A phenylalanine, flanked by isoleucines on a helix, gave this site on the STAS/SEC14 domain-containing protein from Pontibacter its hydrophobic character. Beside it lay a serine-rich loop and a short strand. Every statement about binding here rests on a computed assessment of the interface, and the structures were likewise predicted, not measured.

Target sequence: MRTKTFEKVLDSEYVTIRHCPDERLLWNEWKGAIPSGKLRAAVRFASEYVAANNIELILADFSRMHAPSREDQVWIARTGARILQHSKLRKVANLTSSDIFGQIALETIYDIAAETPLPCEVRNFISEQSAAEWLYSKER

Starting binder sequence: MSEELSELSPEEKEELKEELVEAFVEEGEEETFPTDEEIEEFRESAVKQFEGFLNDPEKFEKLRRDAPWYPEAFERFEEKRRRRKRRRR

Folding the sequences together gives this model.
Amino acid sequence: MRTKTFEKVLDSEYVTIRHCPDERLLWNEWKGAIPSGKLRAAVRFASEYVAANNIELILADFSRMHAPSREDQVWIARTGARILQHSKLRKVANLTSSDIFGQIALETIYDIAAETPLPCEVRNFISEQSAAEWLYSKER
Amino acid sequence: MSEELSELSPEEKEELKEELVEAFVEEGEEETFPTDEEIEEFRESAVKQFEGFLNDPEKFEKLRRDAPWYPEAFERFEEKRRRRKRRRR
């Protein structure tokens, strides 16, 4: 696989967001136990960036992130879905850790987000290779 | 509806663990496209984590509260438990 060229568009202690314009791809890396205010601000930024820059593909890496609170999960789900429902987004691949509460949180977020028709398919992976293969496949 | 974890025998805790592992793995298969190796990693990790949860009441209560698949897994466990009690009579 050839190396993709990424530009950092957000880089903090808790989240690094990289954009590959050639692939219309966003690579979001989330780390640690993120305080609620910083988490919500970063999620809003990422969602708005997707909409403003015609992002079609997201690789969201949650493998090093602690599960957010239930209140934050609800907020993320509803705010993200509201912003993304009219975007160009086609596929979201989430990298999860083996941490069960992290996987439960992700499942909950997308169950709530599904209350809003989204233009994309969402799938979860434990391997970056499997996620990349799916993101670039012709299949859903 | 839930029963105190401390009231379960070691055998009952093992059965509950097995049901929770299977529910978690089933959910993972439906929500991801794991390879056979990834499925095994899910299972191995789940076994270790659920063992820990059964020995940590605070985390177990969080699991019971938060996992969407917990009610069905627990019902399967309770059904098997009720069958055993009926046979003893």
């Amino acid at each position: 696989m050839r190396t993709k060229t990424f530009e950092k568009v957000l880089d903090s202690e808790y989240v690094t967001i990289r954009h590959c314009p050639d692939e219309r791809l966003l690579w979001n890396e989330w780390k640690g136990a993120i305080p609620s205010g910083k988490l919500r601000a970063a999620v809003r930024f990422a969602s708005e960036y997707v909409a403003a820059n015609n992002i079609e593909l997201i690789l969201a890496d949650f493998s090093r992130m602690h599960a957010p609170s239930r209140e934050d999960q609800v907020w993320i789900a509803r705010t993200g879905a509201r912003i993304l429902q009219h975007s160009k987004l086609r596929k979201v691949a989430n990298l999860t850790s083996s941490d069960i509460f992290g996987q439960i949180a992700l499942e909950t977020i997308y169950d709530i987000a599904a209350e809003t028709p989204l233009p994309c398919e969402v799938r979860n992976f434990i391997s970056e290779q499997s996620a990349a293969e799916w993101l670039y496949s012709k299949e859903r | 509806m839930s029963e105190e974890l401390s009231e379960l025998s070691p055998e009952e805790k093992e059965e509950l663990k097995e049901e929770l592992v299977e529910a978690f793995v089933e959910e993972g298969e439906e929500e991801t496209f794991p390879t056979d190796e990834e499925i095994e990693e899910f299972r191995e990790s789940a076994v270790k984590q659920f063992e820990g949860f059964l020995n940590d009441p605070e985390k177990f209560e969080k699991l019971r509260r938060d996992a969407p698949w917990y009610p069905e897994a627990f019902e399967r466990f309770e059904e098997k438990r009720r069958r055993r009690k009926r046979r003893r009579r």

The 89-residue helical binder initially gathered Phe24, Gln49, Phe50 and Phe53 around the target's Ile100, and Phe53, Lys62 and Leu63 around its Phe101. The loop after the binder's first helix ran along the target's strand at Arg123 and Asn124. Each variant was compared with the baseline, the best design up to that point. All substitutions were in the binder, and residues numbered above 89 belong to the target.

## Positions 46 and 67

With histidine in place of Ala46 and glycine in place of Ala67, predicted binding deteriorated. No reliable pose emerged. Ala46, in the second helix, had grazed Ile100, while Ala67, in a loop, had rested on Ile104. A polar ring may have suited Ile100 poorly, or glycine may have loosened the loop.

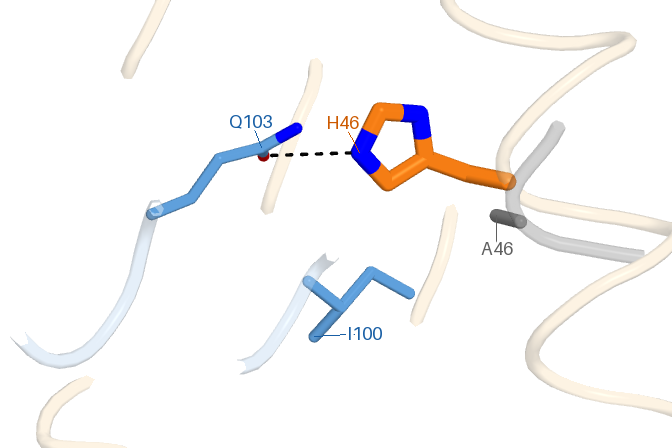
Histidine in place of Ala46 near Ile100 and Gln103, with the old side chain gray, the new one orange and target residues blue. Dashes in these pictures mark polar contacts in a single prediction; the text counts only contacts that most of the models share.

## Positions 46 and 68

Isoleucine in place of Ala46, with serine in place of Pro68, gave a plausibly more stable interface in the model. Ile46 packed against Ile100, a natural hydrophobic pairing. Ser68 gave up the proline's contact with Glu107 and only brushed Asp111, while Thr32 and Phe33 lost their packing on the strand. The added packing was an attractive explanation, though untested alone. Both substitutions entered the baseline.

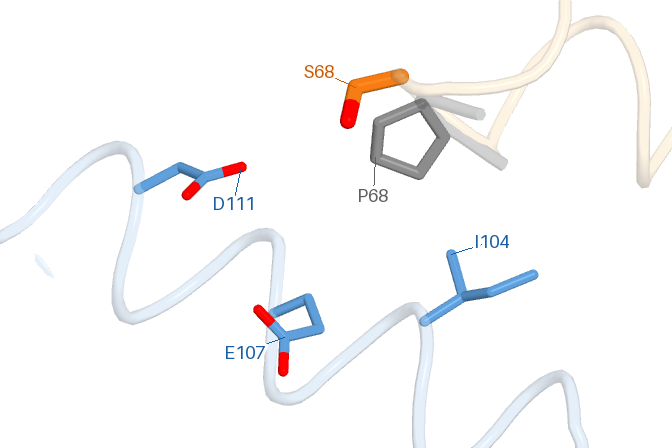
Serine in place of Pro68, with the target's Ile104, Glu107 and Asp111.

## Positions 33 and 42

Checked in silico, methionine in place of Phe33 with glutamine in place of Phe42 looked like a large downgrade. The binder found no dependable pose. Phe33 had lacked a steady contact in this baseline, but Phe42 had covered Ser98, Gln103 and Ile126, a surface that a polar amide might fill poorly.

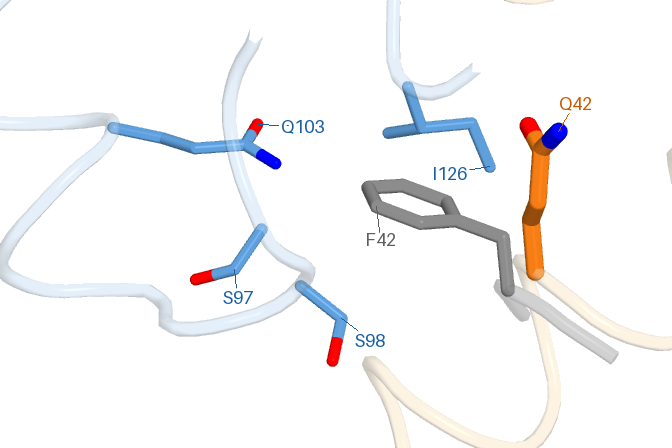
Glutamine in place of Phe42, overlaid on the earlier pose beside the target's Ser98, Gln103 and Ile126.

## Positions 27 and 33

Relative to the baseline, aspartate in place of Glu27 and methionine in place of Phe33 greatly weakened the predicted association. Again the pose was unresolved. Glu27, in the first helix, had lain near the similarly charged Glu107, and aspartate retained that charge. Met33, shared with the previous variant, fell under suspicion but was never isolated.

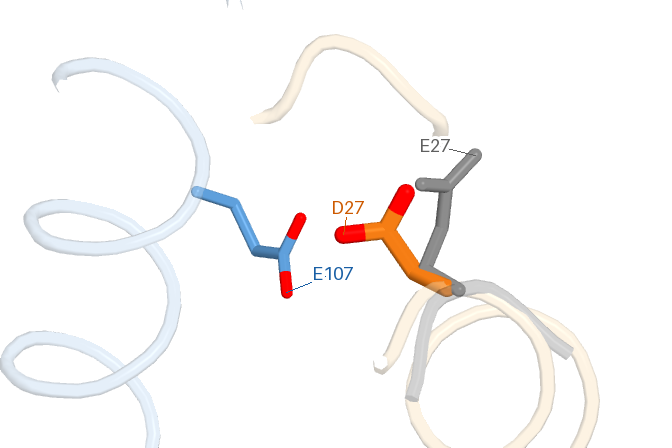
Aspartate in place of Glu27, overlaid on the earlier pose near the target's Glu107.

## Positions 34 and 53

Glycine in place of Pro34, together with methionine in place of Phe53, was predicted to help binding. Met53 preserved the packing on Ile100 and Phe101, and Gly34 retained little of the proline's contact with Ser130. Meanwhile Phe33 settled against Arg123 and Phe125 and formed a backbone hydrogen bond with Asn124. A more flexible loop may have permitted this, although methionine could also have contributed. Both were carried forward.

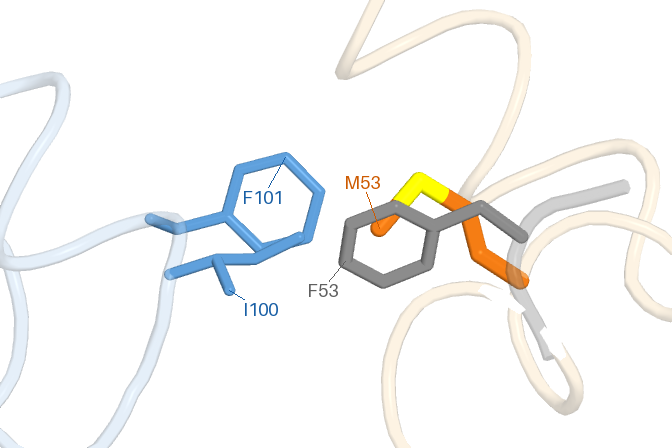
Methionine in place of Phe53, with the target's Ile100 and Phe101.

## Position 62

For tyrosine in place of Lys62, computed binding declined. Both side chains packed on Phe101 from the third helix, and Lys59 now joined in. The contacts did not explain the decline.

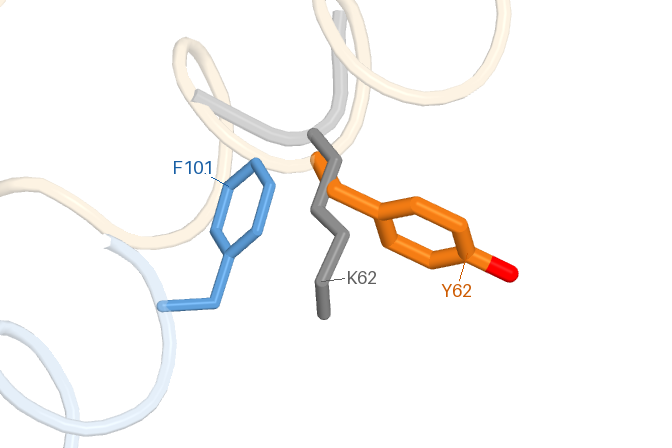
Tyrosine in place of Lys62, beside the target's Phe101.

## Position 31

The finding for isoleucine in place of Glu31 was that predicted binding held about steady. The loop's backbone hydrogen bond from this position to Asn124 dwindled to a faint contact, and Phe42 left Gln103. Neither interaction appeared essential, and the baseline was retained.

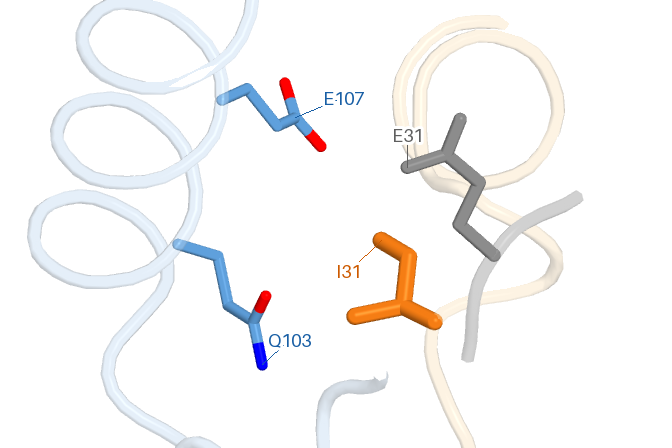
Isoleucine in place of Glu31, with the old binder overlaid on the new pose near the target's Gln103 and Glu107.

## Position 49

With asparagine in place of Gln49, the modelled interface was plausibly less stable. From the second helix, glutamine had hydrogen-bonded to the backbone of Ser98 and Ile100 and packed on Asp99 and Ile100. Asparagine, a methylene shorter, lost the Ile100 bond and the Asp99 contact. Reach therefore seemed to matter, and a new bond from Glu38 to Ser130 did not compensate.

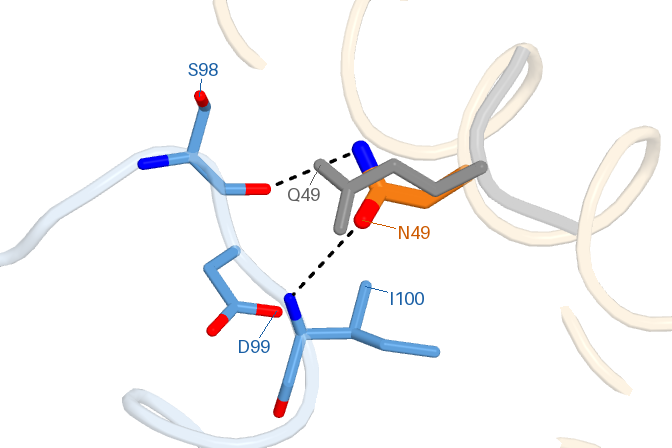
Asparagine in place of Gln49, with the target's Ser98, Asp99 and Ile100.

## Positions 24 and 45

In silico, tryptophan in place of Phe24 with threonine in place of Ser45 made little difference. Trp24 stayed on Ile100 and exchanged packing on Gln103 for a hydrogen bond, which an indole can donate. Thr45, like the serine, scarcely met Ser98, and Phe42 gained contact with Thr96. Neither substitution was kept.

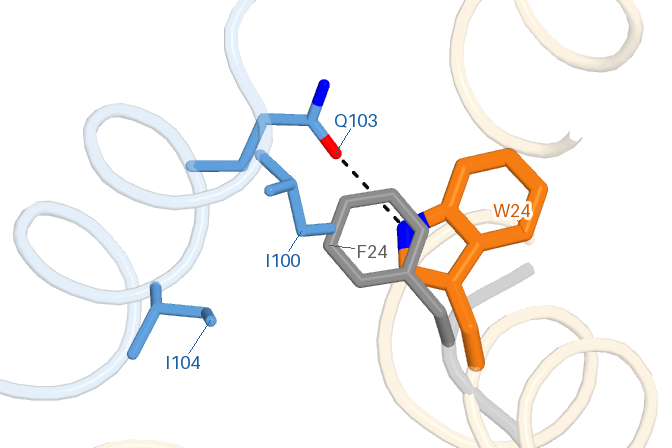
Tryptophan in place of Phe24, with the target's Ile100, Gln103 and Ile104.

## Positions 33 and 59

Leucine in place of Phe33 and arginine in place of Lys59 left the predicted association much as in the baseline, which was retained. Leu33 lost the packing on Arg123 but kept that on Phe125, along with backbone hydrogen bonds to Asn124 and Ile126. An aromatic ring thus seemed dispensable here. Position 59 remained at the fringe of Phe101.

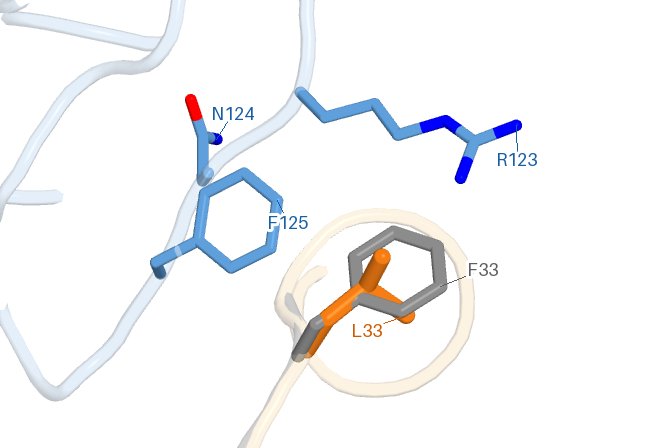
Leucine in place of Phe33, along the target's Arg123, Asn124 and Phe125.

## Positions 38 and 65

Leucine in place of Glu38, combined with tyrosine in place of Arg65, was predicted to hurt binding severely. No convincing pose remained. Glu38 had packed on Ile126 and hydrogen-bonded to Ser127, a bond that leucine's side chain cannot make. Arg65 had only skimmed the target's Arg70. Either loss of a charged residue could have been responsible.

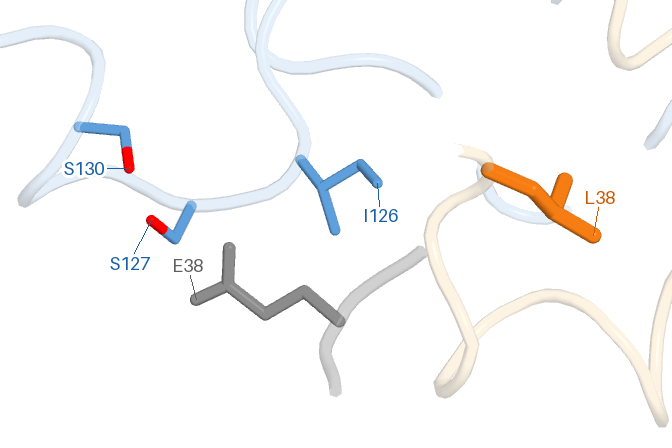
Leucine in place of Glu38, overlaid on the earlier pose near the target's Ile126, Ser127 and Ser130.

## Positions 33 and 50

For asparagine in place of Phe33 and alanine in place of Phe50, computed binding deteriorated. Asn33 lost Arg123 but kept the backbone pairing and Phe125 contact, adding a bond to the Asn124 backbone. Ala50 hardly reached Ile100, though Phe24 gained Ile104. Since Leu33 had lost Arg123 without evident cost, the thinner cover over Ile100 was the likelier, but unproven, cause.

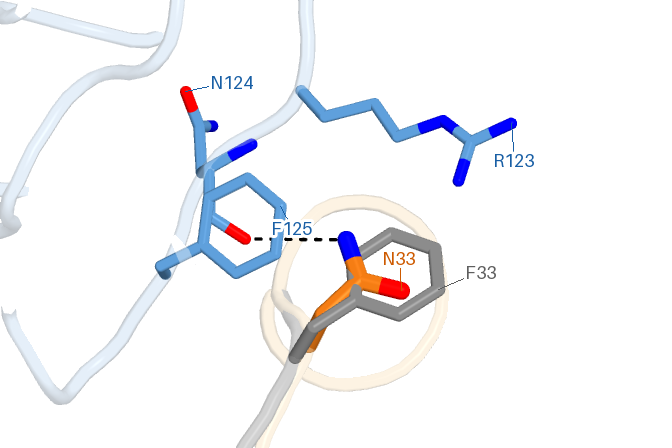
Asparagine in place of Phe33, along the target's Arg123, Asn124 and Phe125.

## Positions 33 and 63

The result of tryptophan in place of Phe33 and aspartate in place of Leu63 was a steep fall in predicted binding. The pose shifted. Trp33 spread over Thr96 and Asn124 through Ile126, losing the backbone bond to Asn124. Asp63 and Lys62 both left Phe101, while Trp69 moved onto it. A carboxylate is a poor partner for a nonpolar ring, although the bulky tryptophan may also have displaced the binder.

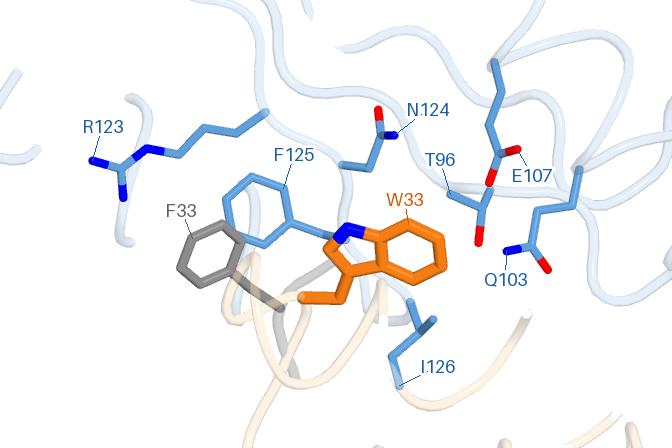
Tryptophan in place of Phe33, with target residues including Thr96 and Arg123 through Ile126.

## Position 28

Arginine in place of Gly28 yielded a plausibly more stable predicted interface. Glycine, in the first helix, had barely approached Glu107. Arginine formed a salt bridge with it and a hydrogen bond to Gln103, and Ile46 gained contact with Ser98. The long, positive side chain probably also offset the repulsion between Glu27 and Glu107. This substitution joined the baseline.

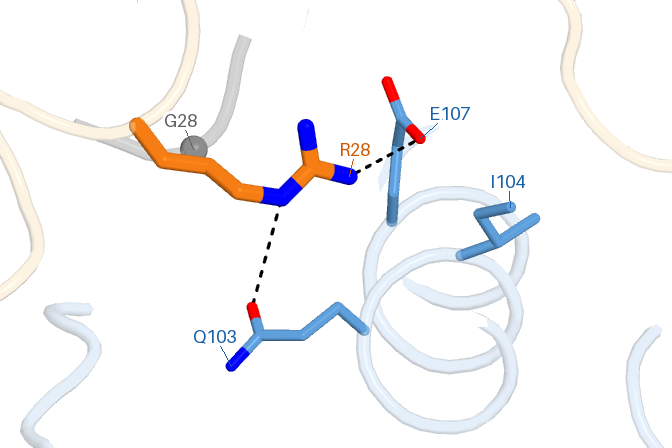
Arginine in place of Gly28, with the target's Gln103, Ile104 and Glu107.

## Positions 42 and 73

Evaluated in silico, leucine in place of Phe42 with phenylalanine in place of Ala73 looked neutral. Leu42 held Ile126 but relinquished Ser98 and Gln103, and position 73 made no steady contact either way. Ser45 and Ile46 lost their interactions with Ser98, while Phe24 gained Ile104 and Thr32 gained Phe125. These shifts may have cancelled, and the baseline stood.

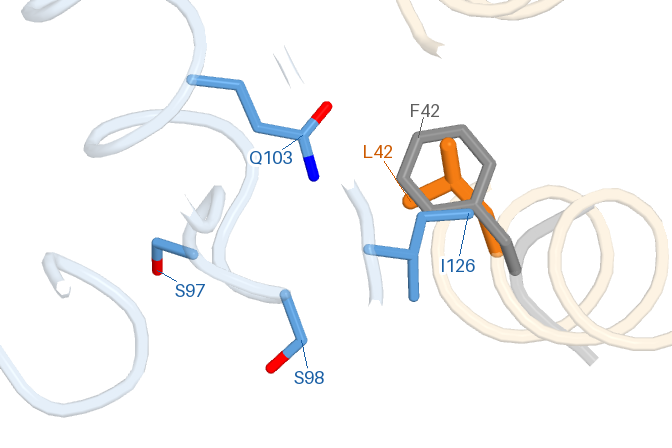
Leucine in place of Phe42, with the target's Ser98, Gln103 and Ile126.

## Positions 60 and 81

Relative to the baseline, tyrosine in place of Phe60 and valine in place of Arg81 sharply weakened the modelled association. Neither position, in the third and fourth helices respectively, touched the target steadily before or after. The contacts offered no explanation, though the binder's own fold may have been disturbed.

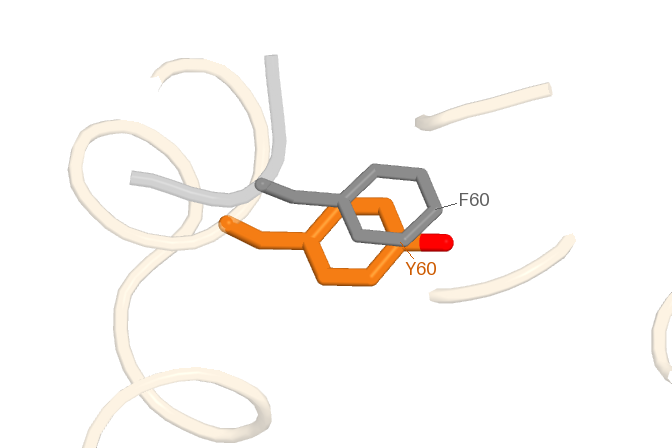
Tyrosine in place of Phe60, with no target residue close enough to be drawn.

## Positions 31 and 32

Lysine in place of Glu31, with glycine in place of Thr32, was expected to hurt binding. Lys31 traded the Asn124 backbone bond for a salt bridge with Asp111. Gly32 lost the threonine's packing on Ile126, and Phe33 lost its backbone bond there despite packing more widely. Because the Asn124 bond had earlier seemed expendable, the loosened hold on Ile126 was a plausible cause.

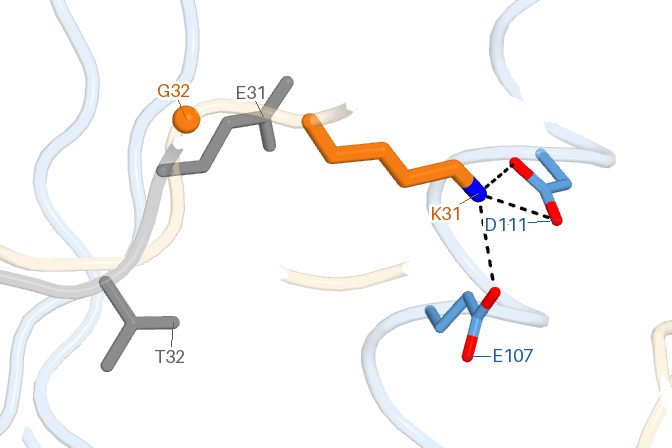
Lysine in place of Glu31 and glycine in place of Thr32, with the old binder overlaid on the new pose near the target's Glu107 and Asp111.

## What the target favored

The best design combined Arg28, Gly34, Ile46, Met53 and Ser68. Its interface was modelled with confidence, and its predicted binding was far better than that of the starting binder.

Final binder sequence: MSEELSELSPEEKEELKEELVEAFVEEREEETFGTDEEIEEFRESIVKQFEGMLNDPEKFEKLRRDASWYPEAFERFEEKRRRRKRRRR

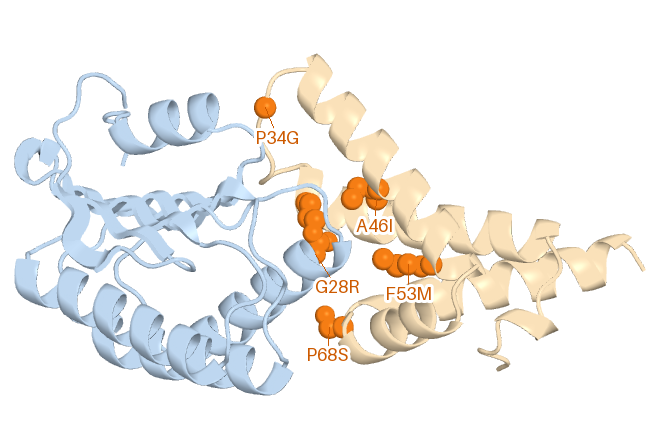
The final complex, with the target pale blue, the binder pale orange and side chains differing from the start as orange spheres.

The predictions favored hydrophobic cover for the target's helix: Phe24, Ile46, Phe50 and Met53 on Ile100, Met53 and Leu63 on Phe101, and Trp69 on Ile104. The clearest single-residue preferences were for glutamine at 49, long enough to bond to the backbone of both Ser98 and Ile100, arginine at 28 to engage Gln103 and Glu107, and lysine over tyrosine at 62. Along the strand, they favored a loop paired with the target's backbone, phenylalanine or leucine at 33 and 42, and Thr32 and Glu38 against Ile126.

The evidence on what to avoid came mostly from paired substitutions and was less certain. The predictions disfavored variants with polar residues at 42, 46 or 63, alanine at 50, glycine at 32, leucine at 38, or methionine or tryptophan at 33, and suggested caution even at positions away from the interface.